A phenylalanine on one of the target's helices sat at the heart of the site, where two binder helices met. The target was PhnH, a phosphonate C-P lyase system protein from Burkholderiales.

Target sequence: MSPQHPSPLTTLGAGFADPVHGAQQVFRTLLDATSRPGKVWALPDHLGLQAPASRVDGQPWQPATAAALLTLLDAECRVHLVGELASADAASWLRFHTGAHLALAGQAQFCAVRATEATPALLASLSAGSEEAPQDSATLVIEVAAMDSTHALEDAALLHLNGPGIQRRQGLAVRGLSPAFWHARQQQQALYPQGVDLLLCCGHRVAALPRSTLLDLEF

The starting design, an 89-residue minibinder: MYIIRYLKKKFGDKFDEEKYKKDLEAIANAKNMDEAVEALKKLYDDIGEDNGIDEDTLANSGGAKYFLHLILENSQSYSELYEKKIKKR

Modelled complex:
């Protein structure tokens, strides 16, 4: 039985306790995060979901990662799972709860990855959309080790953010992504209005970095 | 507006543009980011209630993919227009 095959349905973790209102609450938080890039937002309490297991270490996906995909995916979506997040349990969980199909990175509207496995090559492989349909770009959902919009973090990149939704500079500290990854994201800014949108997840919290957000790096 | 194209593509003849007319007008007439965000939340909630109840649309109950992209595009377009108006005339 290969690692990418769905698990039997009788072992699947639950989705939202209230599928309609759970998705509405998470979507409202994702919209807030996207409209105010770099600010960290907490997801609602008591969503009731049971995140799927990771491939090798068996640890659950972080709640924010699972909640975001459960809300954003539907049967018309294609999703690419990378490395530790690409378990058979996760494939079954997503297909059962959302109907979404697994796909290669270049064909997916959503991609999920742990920060330690997020490379410049991964970012380059994802769809940046087209000039006629920039909304066809991918969203890269990244599990990060820590993030904080008000304080510096030890062993973390400090991002200085500017762009739509930011009146003054917004700071965001992020632990877990390599300098090479951030450099690649910064260089992708030349493609605007094309690009890949980032959604950072840590525990129960999210922060968005849309393609329109300009990054200045400090390490 | 990309939101209307998304809804027609997603729901075809089931998309009753008149049913969501007030929501769509609120998005188009928003004066700032906060108003645009609240209008988009309301549209999403209304569509979610409709689709979450209708058997033909339950398979799409988590289907916010194009919604998220359309929200990003509306936010970017609004900000770009605002910056152009302020900077040059």
């Amino acid at each position: 039985m290969s690692p990418q095959h769905p698990s039997p349905l009788t072992t699947l973790g639950a989705g939202f306790a209230d599928p309609v209102h759970g998705a509405q609450q998470v979507f409202r938080t994702l919209l807030d995060a996207t409209s105010r890039p770099g600010k960290v937002w907490a997801l609602p309490d008591h969503l009731g979901l049971q995140a799927p297991a990771s491939r090798v270490d068996g640890q659950p996906w972080q709640p924010a990662t699972a909640a975001a995909l459960l809300t954003l995916l539907d049967a018309e979506c294609r999703v690419h799972l990378v490395g530790e997040l690409a378990s058979a349990d996760a494939a079954s969980w997503l297909r059962f709860h959302t109907g979404a199909h697994l796909a290669l990175a270049g064909q997916a509207q959503f991609c999920a990855v742990r920060a330690t496995e997020a490379t410049p090559a991964l970012l380059a492989s994802l769809s940046a959309g087209s000039e006629e349909a920039p909304q066809d770009s991918a969203t890269l959902v990244i599990e990060v080790a820590a993030m904080d919009s008000t304080h510096a973090l030890e062993d973390a990149a400090l991002l200085h953010l500017n762009g739509p939704g930011i009146q003054r500079r917004q700071g965001l500290a992020v632990r877990g992504l390599s300098p090479a990854f951030w450099h690649a994201r910064q260089q992708q800014q030349a493609l605007y209005p094309q690009g890949v949108d980032l959604l950072l997840c840590c525990g129960h919290r999210v922060a968005a970095l849309p393609r329109s957000t300009l990054l200045d790096l400090e390490f | 507006m990309y939101i209307i194209r998304y809804l027609k593509k997603k729901f075809g003849d089931k998309f009753d543009e008149e049913k969501y007319k007030k929501d769509l007008e609120a998005i188009a007439n928003a004066k700032n980011m906060d108003e645009a965000v609240e209008a988009l939340k309301k549209l999403y909630d209304d569509i979610g209630e409709d689709n979450g109840i209708d058997e033909d649309t339950l398979a799409n109950s988590g289907g916010a993919k194009y919604f998220l992209h359309l929200i990003l595009e509306n936010s970017q377009s609004y900000s770009e227009l605002y910056e152009k108006k302020i900077k040059k005339r």

That phenylalanine, F27, formed a hydrophobic patch with target L31 and L72, bordered by polar residues. Every structure and outcome here came from computation, and none was measured in an experiment. Each trial was made on, and compared with, the best design so far, called the parent.

## Trial 1: D45→K

Binder D45, on helix 3, formed a salt bridge with target R28 and a backbone hydrogen bond to Q24. Reversing its charge is expected to hurt badly. The variant could not be placed reliably on the target, perhaps because lysine repelled R28.

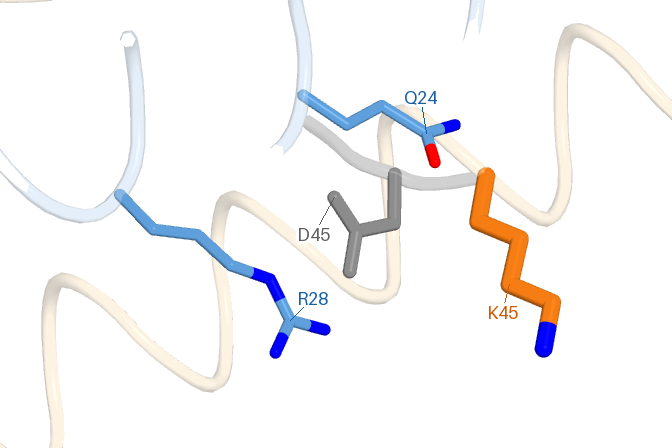
D45→K overlaid on the parent's pose near Q24 and R28, with the old side chain gray, the new one orange and target residues blue. Dashes in these pictures mark polar contacts in a single prediction; the text follows the consensus of the predictions, so the two can differ.

## Trial 2: K65→E and L68→F

On binder helix 4, K65 lay against target Q109 and F110, and L68 against target L72. Together these mutations are expected to hurt greatly. No dependable complex emerged; either the reversed charge or the bulkier ring could have been responsible.

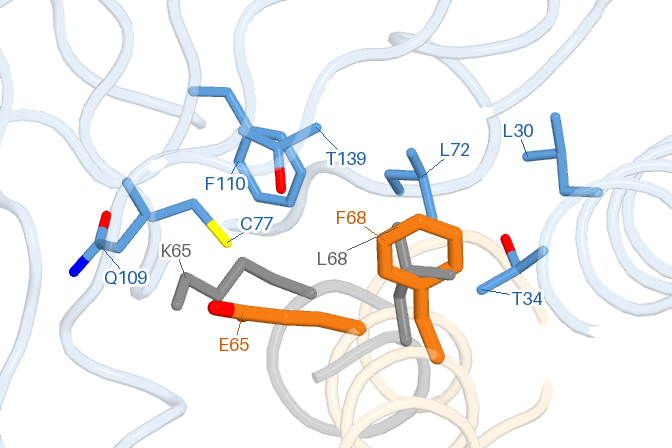
K65→E and L68→F among target L72, Q109 and F110.

## Trial 3: G62→L and E80→Q

Binder G62, in a loop, grazed target T71, L73 and D74, while E80 on helix 5 had no lasting contact. The pair is expected to hurt severely. The binder's placement became uncertain. Leucine may have crowded or stiffened the loop, though it was not tested alone.

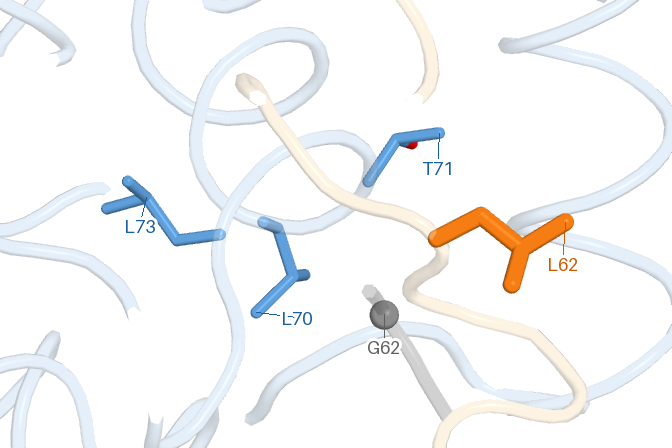
G62→L overlaid on the parent's pose beside target L70, T71 and L73.

## Trial 4: A64→P

Binder A64 rested on target F27 and L72. Proline here is expected to hurt a great deal. No convincing arrangement was found, possibly because proline, with its ring and missing amide hydrogen, distorted helix 4 where it met the patch.

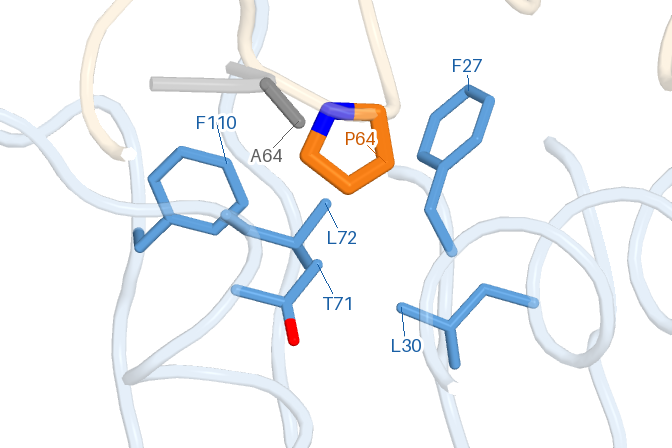
A64→P overlaid on the parent's pose near target F27, T71 and L72.

## Trial 5: E49→A and E80→Y

Binder E49 hydrogen-bonded to target H21 and Q24, whereas E80 had no regular partner. This combination is expected to hurt. The modelled complex was unreliable. Losing the glutamate's hydrogen bonds was a plausible cause, but the tyrosine could not be excluded.

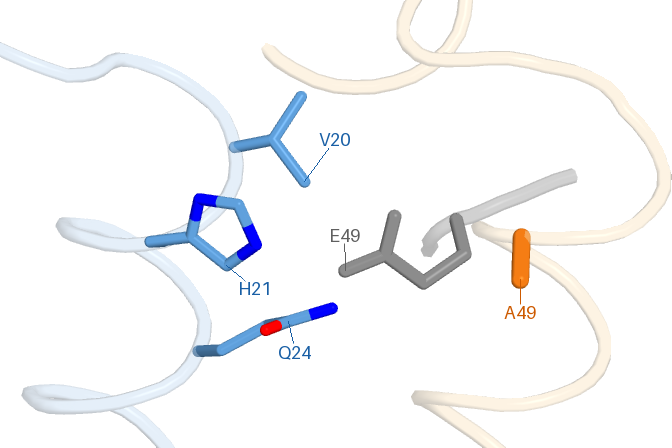
E49→A overlaid on the parent's pose by target V20, H21 and Q24.

## Trial 6: D45→K and G63→D

Binder D45 paired with target R28, and G63 brushed target L72 and D74. Changing both is expected to hurt badly. The binder again lacked a trustworthy position. The lysine had been enough for that alone, so any repulsion between the new aspartate and D74 was masked.

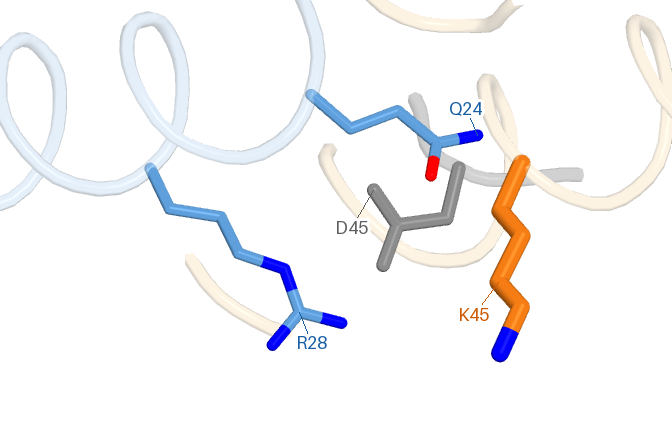
D45→K overlaid on the parent's pose beside target Q24 and R28.

## Trial 7: L72→I

The binder's own L72, on helix 4, packed against target T34, D197 and P210. Swapping it for its isomer is expected to help greatly. I72 kept those partners and added target R211, while binder E73 gained a hydrogen bond to the backbone of target Q135. Branching nearer the backbone probably seated the helix better. This variant became the parent.

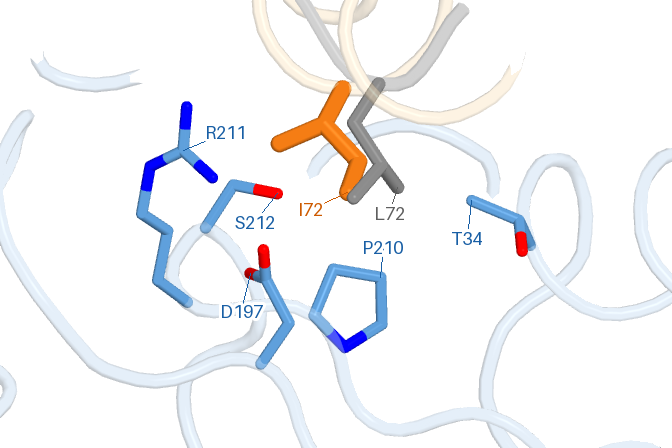
L72→I among target T34, D197, P210 and R211.

## Trial 8: L58→W and I72→W

Binder L58, in a loop, only skimmed target P19, and I72 sat among target T34, D197, P210 and R211. The two tryptophans are expected to hurt severely. W58 grazed target Q24, and W72 lay on P134, P193 and R211. The binder shifted and lost hydrogen bonds to Q24, suggesting that one or both rings were too large.

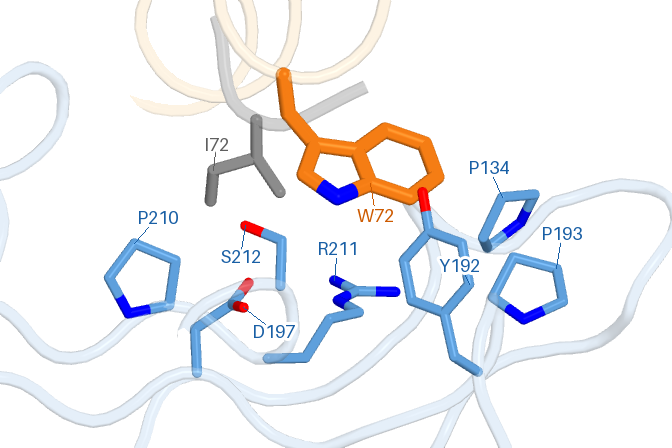
I72→W near target P134, P193, P210 and R211.

## Trial 9: K41→Y and L58→N

Binder K41 leaned on target R28 and formed a salt bridge with D32, while L58 had its faint contact with target P19. These mutations are expected to help. Y41 packed against R28 and L31 and hydrogen-bonded to D32, N58 reached target F16, and helix 1 engaged target E76. Those gains apparently outweighed lost hydrogen bonds to target H21 and Q24. Both mutations were carried forward.

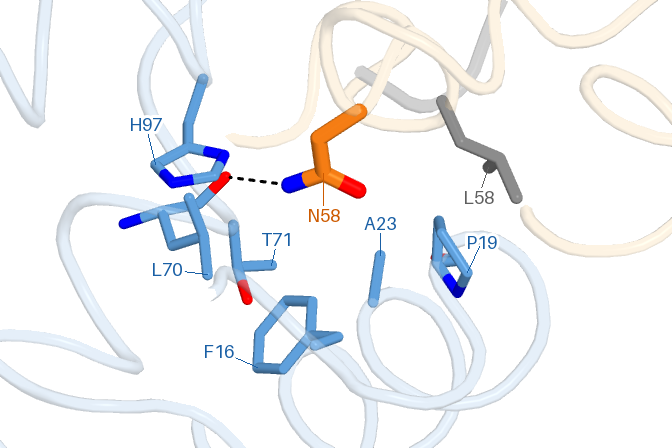
L58→N, with the old binder overlaid on the new pose, near target F16, P19 and H97.

## Trial 10: N58→A

Binder N58 lay against target F16. Trimming it to alanine is expected to hurt. A58 made only glancing contact with target H97, which suggested that asparagine's reach or its polar amide helped settle this loop.

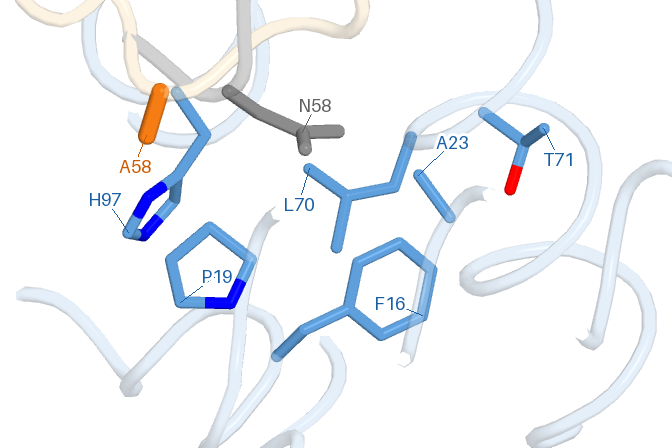
N58→A near target F16, P19 and H97.

## Trial 11: D45→T and E55→L

Binder D45 touched target Q24 and paired with R28, while E55 brushed target P19. The double mutation is expected to hurt greatly. T45 kept Q24, binder E38 took over the salt bridge to R28, and L55 remained marginal. Helix 1 lost contacts with target D74, E76 and Q135. The local changes did not explain so large an effect, or show which mutation caused it.

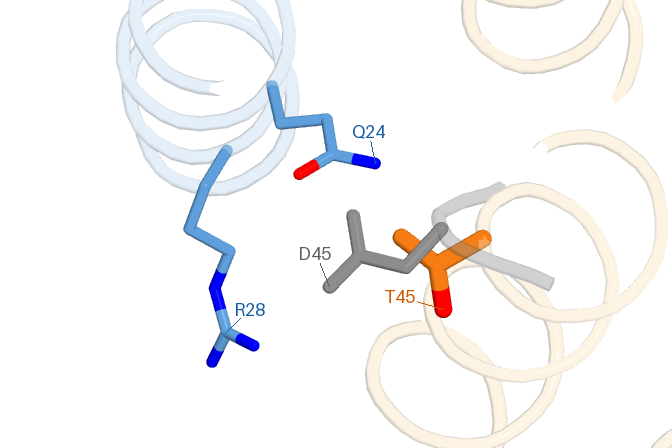
D45→T beside target Q24 and R28.

## Trial 12: A59→S and L70→H

Neither binder A59, in the loop, nor L70, on helix 4, touched the target consistently. Mutating both is expected to help. S59 packed against target D74 and hydrogen-bonded to the backbone of A75 and T98, whereas H70 found no steady partner. Hydrogen bonds to target H21 and Q24 returned, although binder K10 lost its salt bridge to D74. The serine hydroxyl may have anchored the loop, but the mutations were never separated. Both entered the parent.

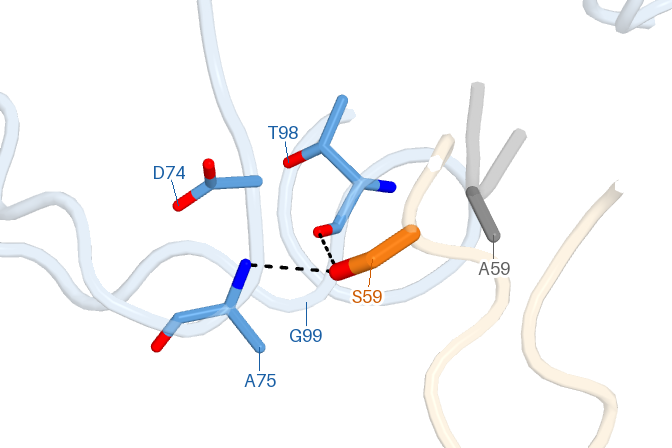
A59→S among target D74, A75, T98 and G99.

## Trial 13: H69→N

Binder H69 lay on target Q135 and hydrogen-bonded to its backbone and to R211. Asparagine is expected to make little difference. N69 still touched Q135 and bonded to R211, but lost the backbone bond. New bonds from binder N60 and K65 to the target backbone may have compensated. The parent kept histidine.

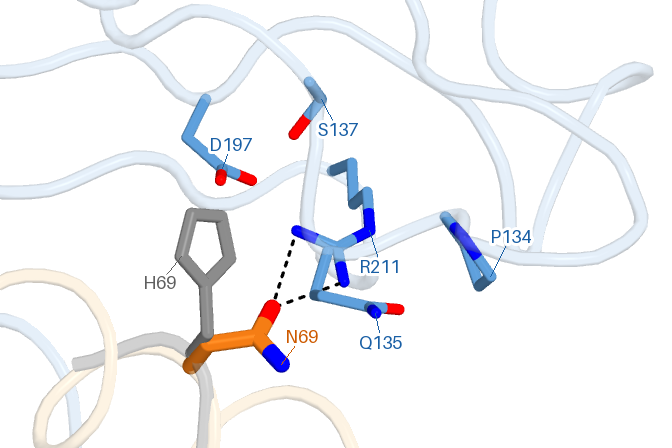
H69→N near target Q135, S137 and R211.

## Trial 14: A64→F

Binder A64 nestled against target F27, T71 and L72. Phenylalanine in its place is expected to hurt badly. No reliable complex was predicted. Taken with the proline result, this suggested a tight space suited to a small, helix-friendly residue.

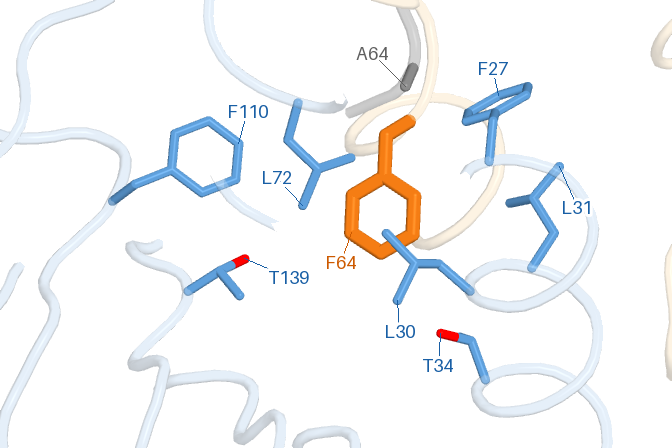
A64→F among target F27, L30, L72 and F110.

## Trial 15: D45→A

In this parent, binder D45 contacted target Q24 but no longer paired with R28. Alanine is expected to be roughly neutral. A45 kept both the packing and the backbone hydrogen bond to Q24. Binder E38 paired with R28, and Y41 traded target L31 and D32 for Q24 and F27. The acid therefore seemed dispensable here, but the parent stayed unchanged.

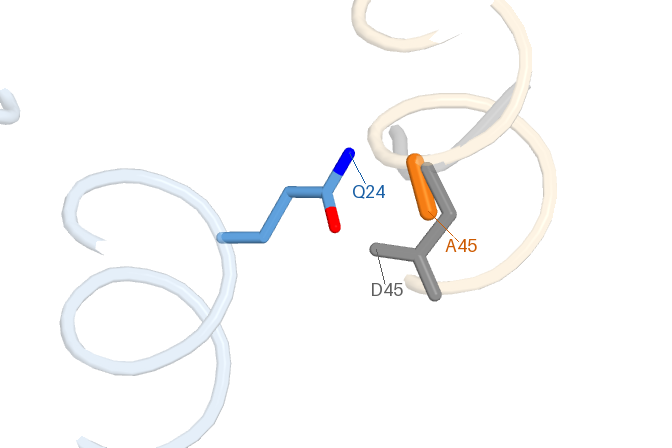
D45→A beside target Q24.

## Trial 16: V37→T

Binder V37, on helix 3, rested on target L31. Threonine is expected to neither help nor hurt appreciably. T37 held the same contact, probably because it shares valine's branched shape. It was not adopted.

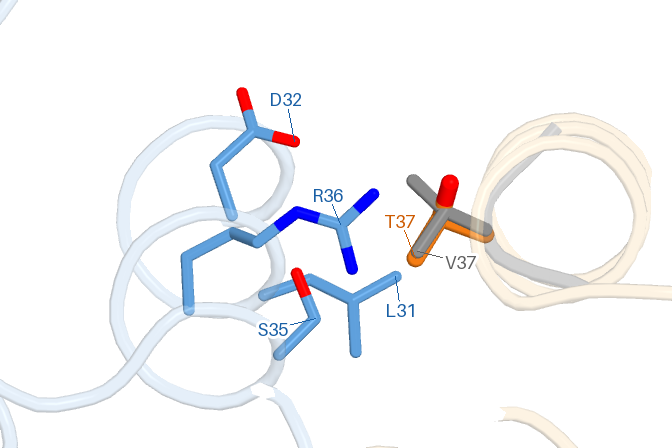
V37→T near target L31, D32 and S35.

## Trial 17: G48→S and G52→I

Binder G48, on helix 3, lightly touched target V20 and Q24, and G52, in the following loop, grazed V20. Replacing both glycines is expected to hurt. S48 gained a hydrogen bond to Q24, but I52 had no stable contact, and binder T57 lost its hold on target A75 and G99. The added side chains may have bent the loop out of position.

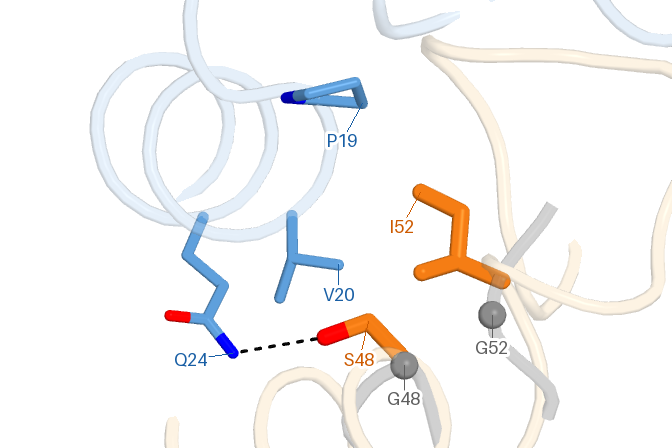
G48→S and G52→I near target P19, V20 and Q24.

## The resulting design

The best design came from trial 12 and carried K41→Y, L58→N, A59→S, L70→H and L72→I. Relative to the start, these mutations together are expected to help greatly.

Final sequence: MYIIRYLKKKFGDKFDEEKYKKDLEAIANAKNMDEAVEALYKLYDDIGEDNGIDEDTNSNSGGAKYFLHHIIENSQSYSELYEKKIKKR

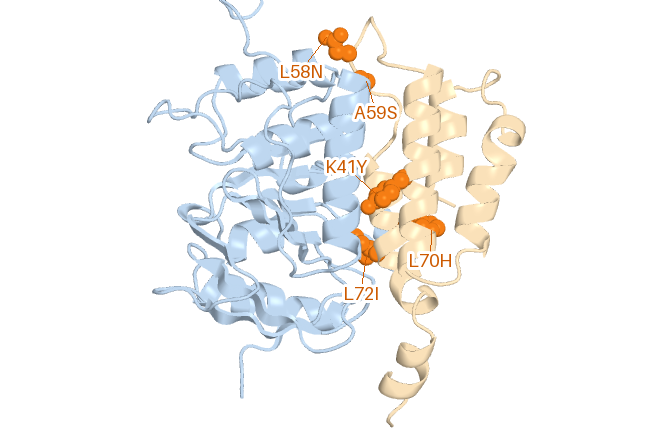
The final complex, with the target pale blue, the binder pale orange and side chains that differ from the start as orange spheres.

The predictions favored a hydrophobic binder face over target F27, L31 and L72, built from V37, L40, Y41, Y44, A64, F67, L68 and I71. Fit appeared to matter more than bulk: alanine did best at binder position 64, and isoleucine at 72, against target T34, P210 and R211.

Around that core they favored hydrogen-bonding side chains: binder N58 and S59 against the backbone of target F96, A75 and T98, E49 toward target H21 and Q24, and H69 and E73 toward target Q135 and R211. The binder tolerated threonine at 37, alanine at 45 and asparagine at 69.

They disfavored lysine at binder position 45, near target R28, along with proline or phenylalanine at 64 and alanine at 58. Large aromatics at 58, 68 and 72, and replacements for the glycines at 48, 52, 62 and 63, also warranted caution, although each was tried only alongside another mutation.